# A nanobody against a charged helical face

How does a binder grip a surface where acids and bases lie side by side, interspersed with aromatic and aliphatic groups? That was the problem posed by this largely helical site on Caffeine-induced death protein 2 from Agaricomycetes, possibly a single domain of the protein.

Target sequence: MPSPPPLGSLAVQAPSLTPQLVYVSPTTCHNLSLFKDLLREYRRLDDTITMRLNRSNAQFRDRDRVGSNKKGNVQDLACEYIWKELVENWKRRTEIVDYCVNIVDQSMNEKRRVLEGQQGDARAQRKAQADLFAEEVKRNQVHNELSVERIIRKRSLDAFQSRCRYFTPPMNDVEARKWWDAAQSQEAP

Starting nanobody: QVQLVESGGGLVQAGGSLRLSCAASGITSKLGRMGWYRQAPGKERELVAGIYAFIPATYYADSVKGRFTISRDNAKNTVYLQMNSLKPEDTAVYYCAAKTPLDLDYPYWGQGTQVTVSS

Structure prediction before any mutation:
């Protein structure tokens, strides 16, 4: 009996398609371009759901040639595999965003404290105000990714459901069902 | 359902060390961020340190950076807070908290453990 594809995204085994081991640091969070590029790499799975379902169907057909090929069995395996990959990817992206939200909130609070501590020097006070404003703009852009993630998860679920019309998360995967329900209702984490 | 139990609090002199433990039980495979909050009398609860499950990242409040270290033992489903160079200002009830990545707020809290740092 052929083994199922490895757990995790197909990109985990592919050369550099998904940065599964990329270190997230405060530097990443403060460089908006790096932060958005990191999220874009993780979002490739969502952007390619149809292609990945097609490839998983082909892989399951190739590995399971013995007697098991009622149409629903192969598609059910591909749907289950891709769904598990989506949920794991969503968990990681959500933690990346949450981490960077904490980092930029902390940085903004530090700059607010510096401004509140300025005494007497108008030049220093204007610089502290400009620094705080710049940090507030950055913070708002990082926080906006919480809403972007919610929108992407809904869109990804719709695309998944158009191909996996009868799929529901397995009964024994309570956490995956919570992600399903949240994405369907557009409620944020 | 997830339950969190803290231990390791107590009385210690300034400059001393304590190690807090937070043991998680129940359906813990879904947990993402776990962390420590503290609340001093008359103050709001504040985040002290956090550790993530699905990315290799930790977070520390500025007031504890360099003195406190958070770590996780995944085999035991336990998070630790090593507190060194303790100051009287660290006196508080320390709470363990946990959430899944889907949660906006922390739905899981321990009952707290008292840390008292004397001069």
């Amino acid at each position: 009996m052929p083994s199922p594809p490895p757990l995790g995204s197909l990109a985990v085994q592919a050369p550099s398609l998904t940065p599964q081991l990329v270190y997230v640091s405060p530097t990443t969070c403060h460089n908006l371009s790096l932060f958005k590029d990191l999220l874009r790499e993780y979002r490739r799975l969502d952007d390619t759901i149809t292609m990945r379902l097609n490839r998983s169907n082909a892989q399951f057909r190739d590995r399971d040639r013995v007697g098991s090929n009622k149409k629903g069995n192969v598609q059910d395996l591909a749907c289950e595999y891709i769904w598990k990959e989506l949920v794991e990817n969503w968990k990681r992206r959500t933690e990346i965003v949450d981490y960077c939200v904490n980092i930029v909130d902390q940085s903004m609070n530090e700059k607010r404290r510096v401004l509140e501590g300025q005494q007497g020097d108008a030049r220093a006070q204007r610089k502290a105000q400009a620094d705080l404003f710049a940090e507030e703009v950055k913070r708002n852009q990082v926080h906006n990714e919480l809403s972007v993630e919610r929108i992407i998860r809904k869109r990804s679920l719709d695309a998944f459901q158009s191909r996996c019309r009868y799929f529901t998360p397995p009964m024994n995967d309570v956490e995956a069902r919570k992600w399903w329900d949240a994405a369907q209702s557009q409620e944020a984490p | 359902q997830v339950q969190l139990v803290e231990s390791g609090g107590g009385l210690v002199q300034a400059g001393g060390s304590l190690r807090l433990s937070c043991a998680a039980s129940g359906i813990t495979s879904k947990l993402g961020r776990m962390g420590w909050y503290r609340q001093a009398p008359g103050k709001e609860r504040e985040l002290v340190a956090g550790i993530y499950a699905f990315i290799p990242a930790t977070y520390y409040a500025d007031s504890v950076k360099g003195r406190f270290t958070i770590s996780r033992d995944n085999a035991k489903n336990t998070v630790y807070l090593q507190m060194n160079s303790l100051k009287p200002e660290d006196t508080a009830v320390y709470y363990c908290a946990a959430k899944t990545p889907l949660d906006l707020d922390y739905p899981y809290w321990g009952q707290g453990t008292q840390v008292t740092v004397s001069s």

Numbering runs sequentially along each chain, without an antibody scheme. All structures were modelled, and every verdict on binding was a prediction drawn from them, never a measurement. Each candidate was built on, and compared with, the template, meaning the leading design at that moment.

## The binder's loops along the Glu95 helix

We began with Ala53 to His in CDR2 and Pro101 to Thr in CDR3, which ranked far worse. The binder's Ala53 had made a backbone hydrogen bond to the target's Glu95, while Pro101 nestled against Lys91, Thr94, Glu95 and Trp179. The candidate could not be placed reliably, and neither substitution could be blamed alone.

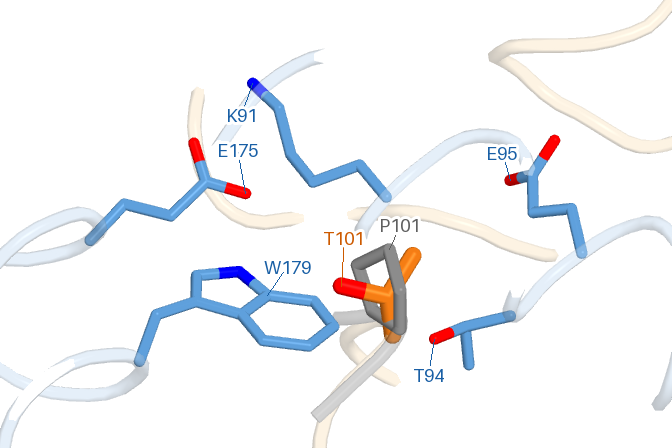
Pro101 to Thr near the target's Lys91, Thr94, Glu95 and Trp179, with the old side chain gray, the new one orange and target residues blue. Here and below, any dashes link polar atoms that lie close in one sampled model; the text goes by what most predictions agree on, which may be fewer bonds.

Phe54 to Arg in CDR2, with Thr100 to Val in CDR3, underperformed in silico. Phenylalanine had lain against the target's Lys91, Arg92 and Glu95. Arginine formed salt bridges to Glu88 and Glu95, but lost Arg92 and brought its charge near Lys91. Neither side chain at binder position 100 touched the target consistently, so the cause remained unclear.

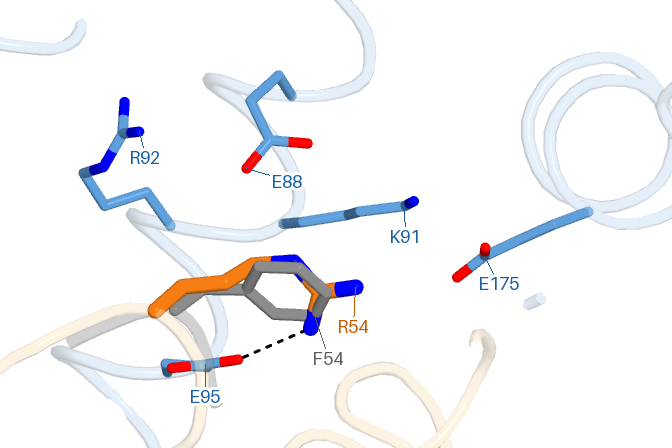
Phe54 to Arg beside the target's Glu88, Lys91, Arg92 and Glu95.

Tyr52 to Leu, in CDR2, was strongly disfavored by the calculation. The tyrosine had rested against the target's Glu95, Asp98 and Tyr99, hydrogen-bonding to Asp98, Asn102 and the Tyr99 backbone. Leucine offers neither ring nor hydroxyl, and no dependable binding mode emerged.

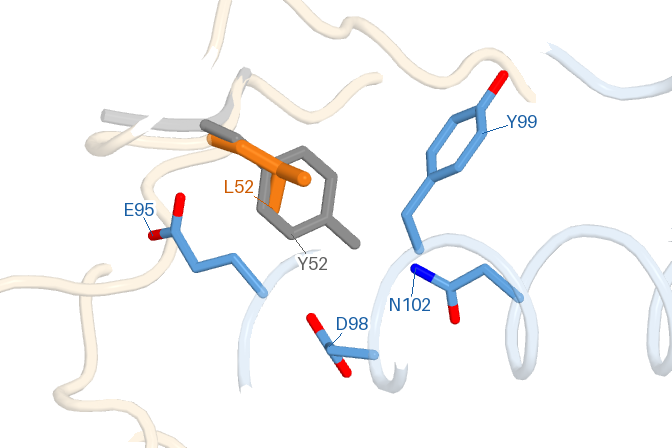
Tyr52 to Leu, laid onto the template's pose, with the target's Glu95, Asp98, Tyr99 and Asn102.

Phe54 to Asn together with Thr100 to Lys ranked far worse. Asparagine hydrogen-bonded to the target's Glu95 but lacked phenylalanine's contacts with Lys91 and Arg92, and the lysine only grazed Pro189. The binder's Pro101 also lost Trp179, suggesting a broader loosening.

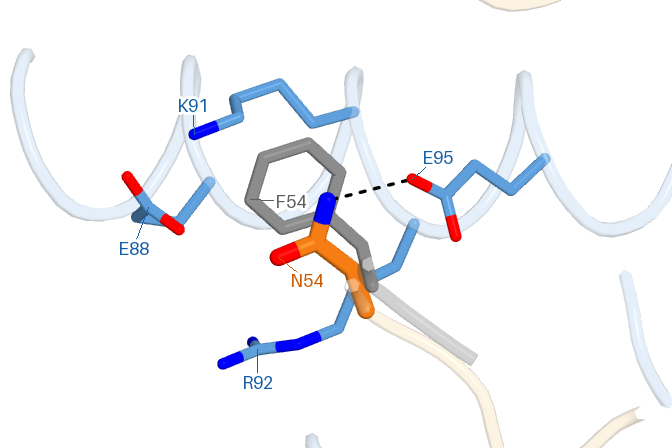
Phe54 to Asn with the target's Glu88, Lys91, Arg92 and Glu95.

Tyr52 to Ile was predicted to be severely deleterious. As with leucine, the complex could not be modelled convincingly. An aliphatic group apparently could not replace tyrosine's hydrogen bonds around the target's Asp98 and Asn102.

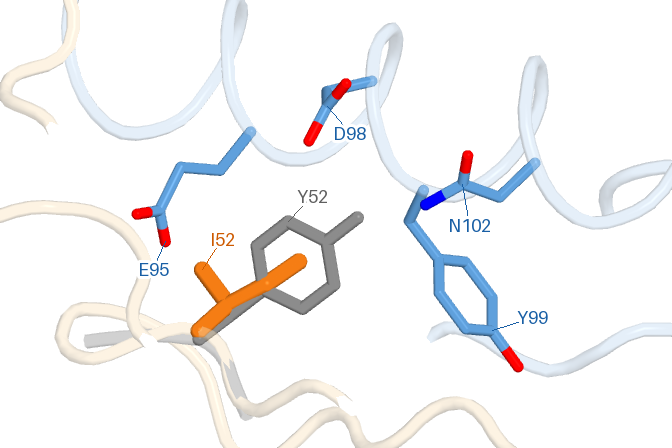
Tyr52 to Ile, overlaid on the template's pose, near the target's Glu95, Asp98, Tyr99 and Asn102.

Phe54 to Arg, now paired with Thr58 to Ile in CDR2, outperformed the starting design in silico and became the template. Arginine again bridged the target's Glu88 and Glu95, this time keeping all of phenylalanine's contacts, including Arg92. Isoleucine, like threonine, merely brushed Tyr99. Charge pairing plausibly helped, but arginine had fared differently with another partner, so neither substitution earned sole credit.

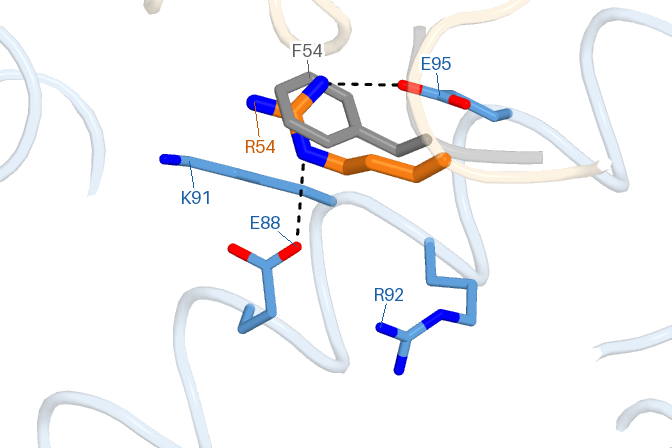
Phe54 to Arg among the target's Glu88, Lys91, Arg92 and Glu95.

## The Trp179 patch and neighboring contacts

Leu102 to Pro, in CDR3, ranked worse. Leucine had covered the target's Lys178, Trp179, Ala182 and Pro189. Proline no longer reached Pro189, and the adjacent binder residue Pro101 lost Lys91 and Glu95, perhaps because the added ring constrained the loop.

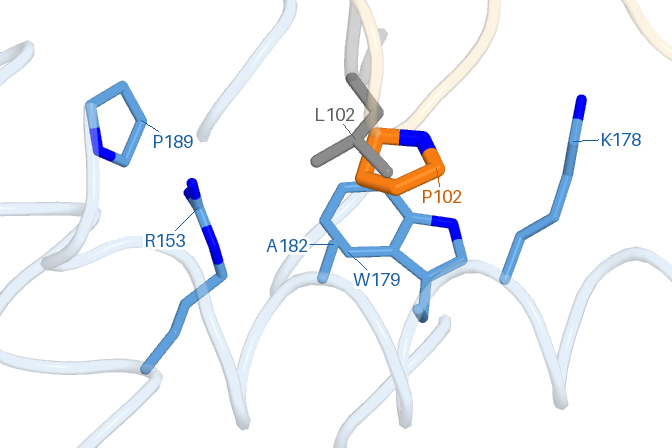
Leu102 to Pro with the target's Lys178, Trp179, Ala182 and Pro189.

Arg33 to Asn in CDR1, combined with Ile55 to Tyr in CDR2, underperformed badly in silico. Arginine had formed a salt bridge with the target's Asp98, and isoleucine had fitted against Arg92, Glu95 and Ile96. Tyrosine may have been too bulky there, but without a trustworthy pose this stayed a guess.

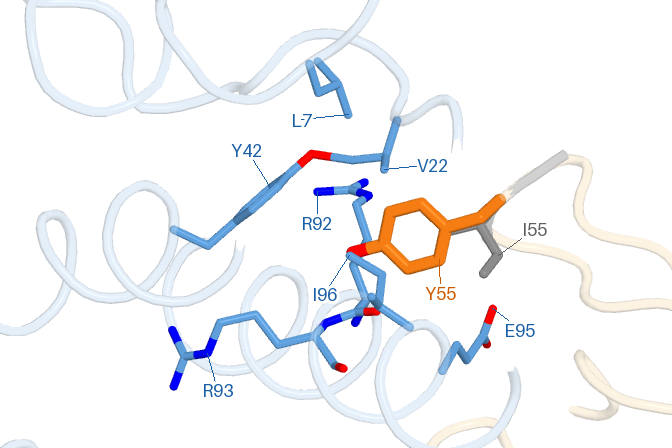
Ile55 to Tyr, superimposed on the template's pose, near the target's Arg92, Glu95 and Ile96.

The calculation heavily disfavored Pro101 to Val. Valine touched the same target residues as proline, so local contacts did not explain the drop. Elsewhere, the binder's Leu102 lost Ala182 and its Tyr59 lost Ile103, hinting that proline's rigidity helped seat the nanobody.

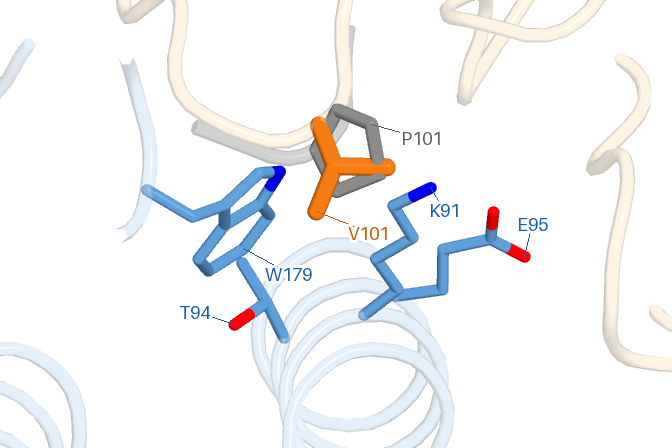
Pro101 to Val against the target's Lys91, Thr94, Glu95 and Trp179.

## CDR2 from Glu88 to Gln106

Arg54 to Tyr was predicted to be deleterious. Tyrosine still lay along the target's Lys91, Arg92 and Glu95, but gave up the salt bridges to Glu88 and Glu95. This lone substitution suggested that those pairings outweighed any repulsion from Lys91.

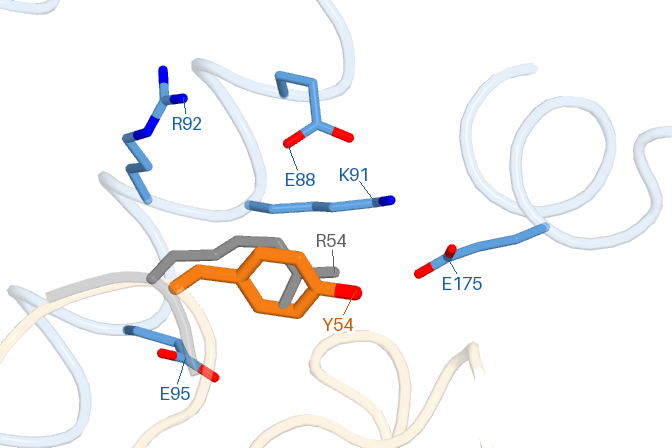
Arg54 to Tyr beside the target's Glu88, Lys91, Arg92 and Glu95.

Arg54 to Lys with Tyr59 to Asn, both in CDR2, ranked worse. Lysine kept the salt bridge to the target's Glu88 but not to Glu95. Tyrosine had spanned Asn102, Ile103 and Gln106 and hydrogen-bonded to Gln106, whereas asparagine only skimmed them. Either loss could have mattered.

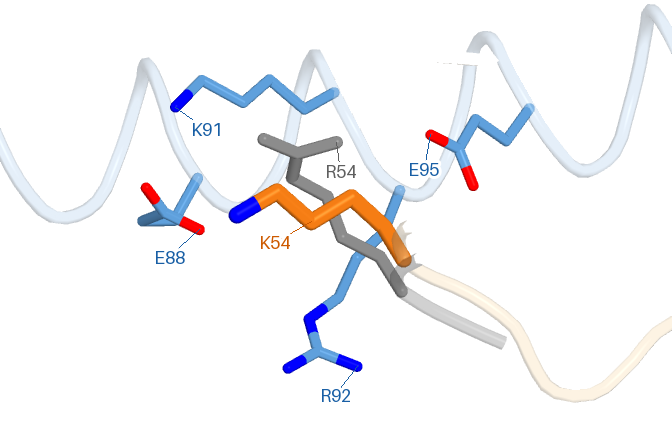
Arg54 to Lys with the target's Glu88, Lys91, Arg92 and Glu95.

Tyr52 to Asn fell far below the template in silico and yielded no credible pose. Asparagine can hydrogen-bond, but probably lacked the reach and flat surface that tyrosine had presented to the target's Asp98, Tyr99 and Asn102.

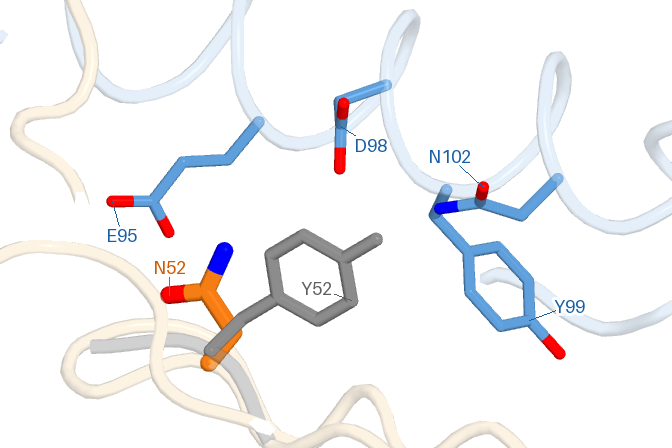
Tyr52 to Asn, placed on the template's pose, near the target's Glu95, Asp98, Tyr99 and Asn102.

## Asp98 and the rim of the site

Lys99 to His with Pro101 to Trp, both in CDR3, was sharply disfavored by the calculation. Lysine's salt bridge to the target's Asp98 vanished, as histidine made no lasting contact. Tryptophan gained a hydrogen bond to Glu95 but lost proline's contact with Thr94. The two effects could not be separated.

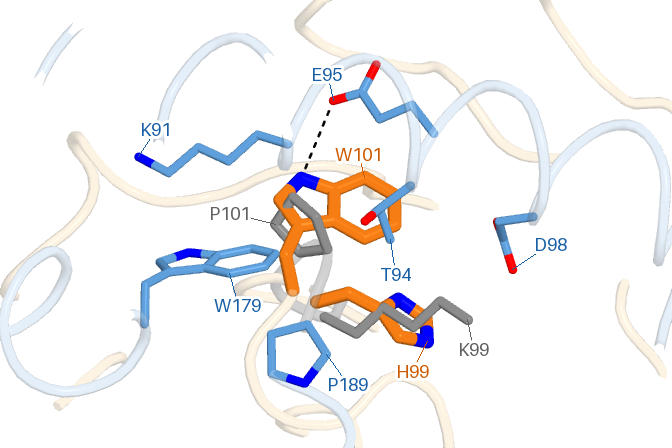
Pro101 to Trp and Lys99 to His with the target's Thr94, Glu95, Asp98 and Trp179.

Arg33 to Met was predicted to be beneficial, and this candidate became the template. Methionine surrendered the salt bridge to the target's Asp98 and only lightly touched Asp98 and Asn102. However, the binder's Tyr59 gained contact with Tyr99, and its framework Asp62 gained a backbone hydrogen bond to Gln106. With the binder's Lys99 already pairing with Asp98, another cation may have been dispensable.

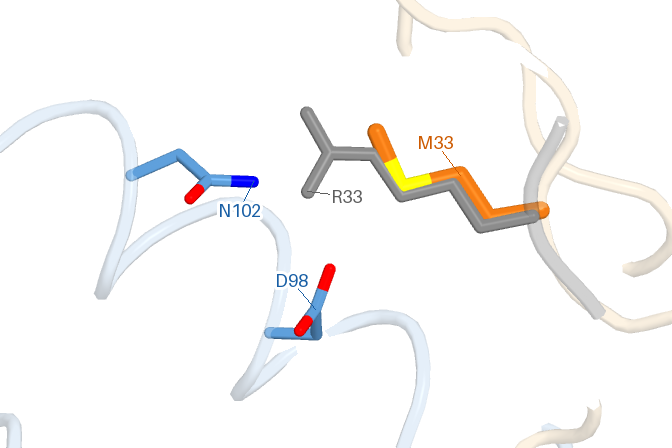
Arg33 to Met near the target's Asp98 and Asn102.

Tyr59 to His underperformed in silico. Histidine preserved the hydrogen bond to the target's Gln106 and the contacts with Tyr99, Asn102 and Ile103, but no longer lay against Gln106. The smaller ring probably covered this stretch less well.

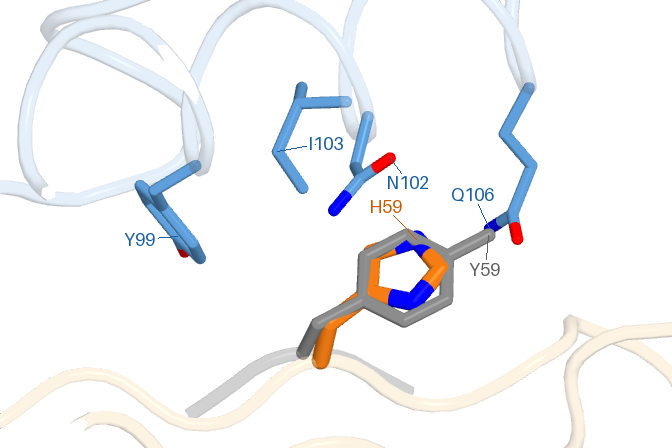
Tyr59 to His along the target's Tyr99, Asn102, Ile103 and Gln106.

Leu104 to Tyr, in CDR3, was predicted to be neutral and was not carried forward. Leucine had made no persistent contact, and tyrosine reached the target's Leu146, a peripheral addition that apparently counted for little.

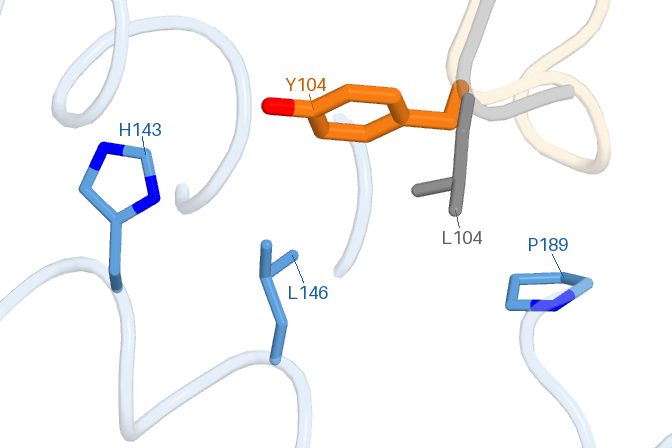
Leu104 to Tyr near the target's His143, Leu146 and Pro189.

## The interface as a whole

The best design carried Arg33 to Met, Phe54 to Arg and Thr58 to Ile. It ranked far better than the starting nanobody, with a confidently modelled interface.

Final sequence: QVQLVESGGGLVQAGGSLRLSCAASGITSKLGMMGWYRQAPGKERELVAGIYARIPAIYYADSVKGRFTISRDNAKNTVYLQMNSLKPEDTAVYYCAAKTPLDLDYPYWGQGTQVTVSS

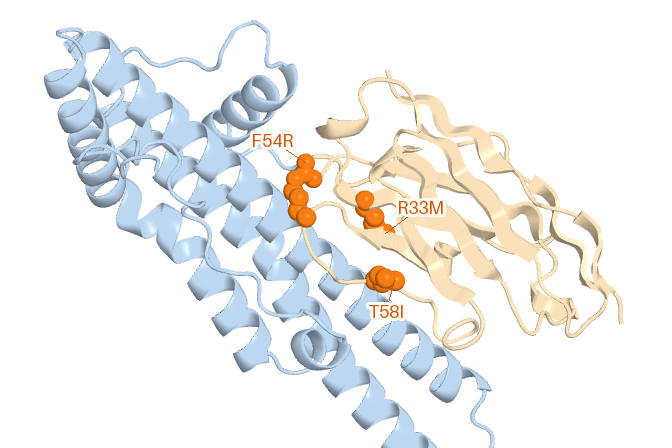
The final complex, with the target pale blue, the binder pale orange and the substituted side chains as orange spheres.

What did this target want? The predictions favored tyrosine at binder position 52, combining a ring with hydrogen bonds around the target's Asp98 and Asn102, and a large aromatic at 59 along Tyr99 to Gln106. With Ile58 present, they preferred arginine to tyrosine at 54, where it reached both Glu88 and Glu95. In CDR3, they favored rigid Pro101 and hydrophobic Leu102 against the target's Trp179. The binder's Ala53, Ile55 and Lys99 also held contacts, but were never varied alone.

The predictions argued against aliphatic or short polar residues at binder position 52, a smaller ring at 59, valine at 101 and proline at 102. They also discouraged keeping every salt bridge on principle: beside the target's Asp98, with the binder's Lys99 in place, neutral methionine at 33 was favored over arginine.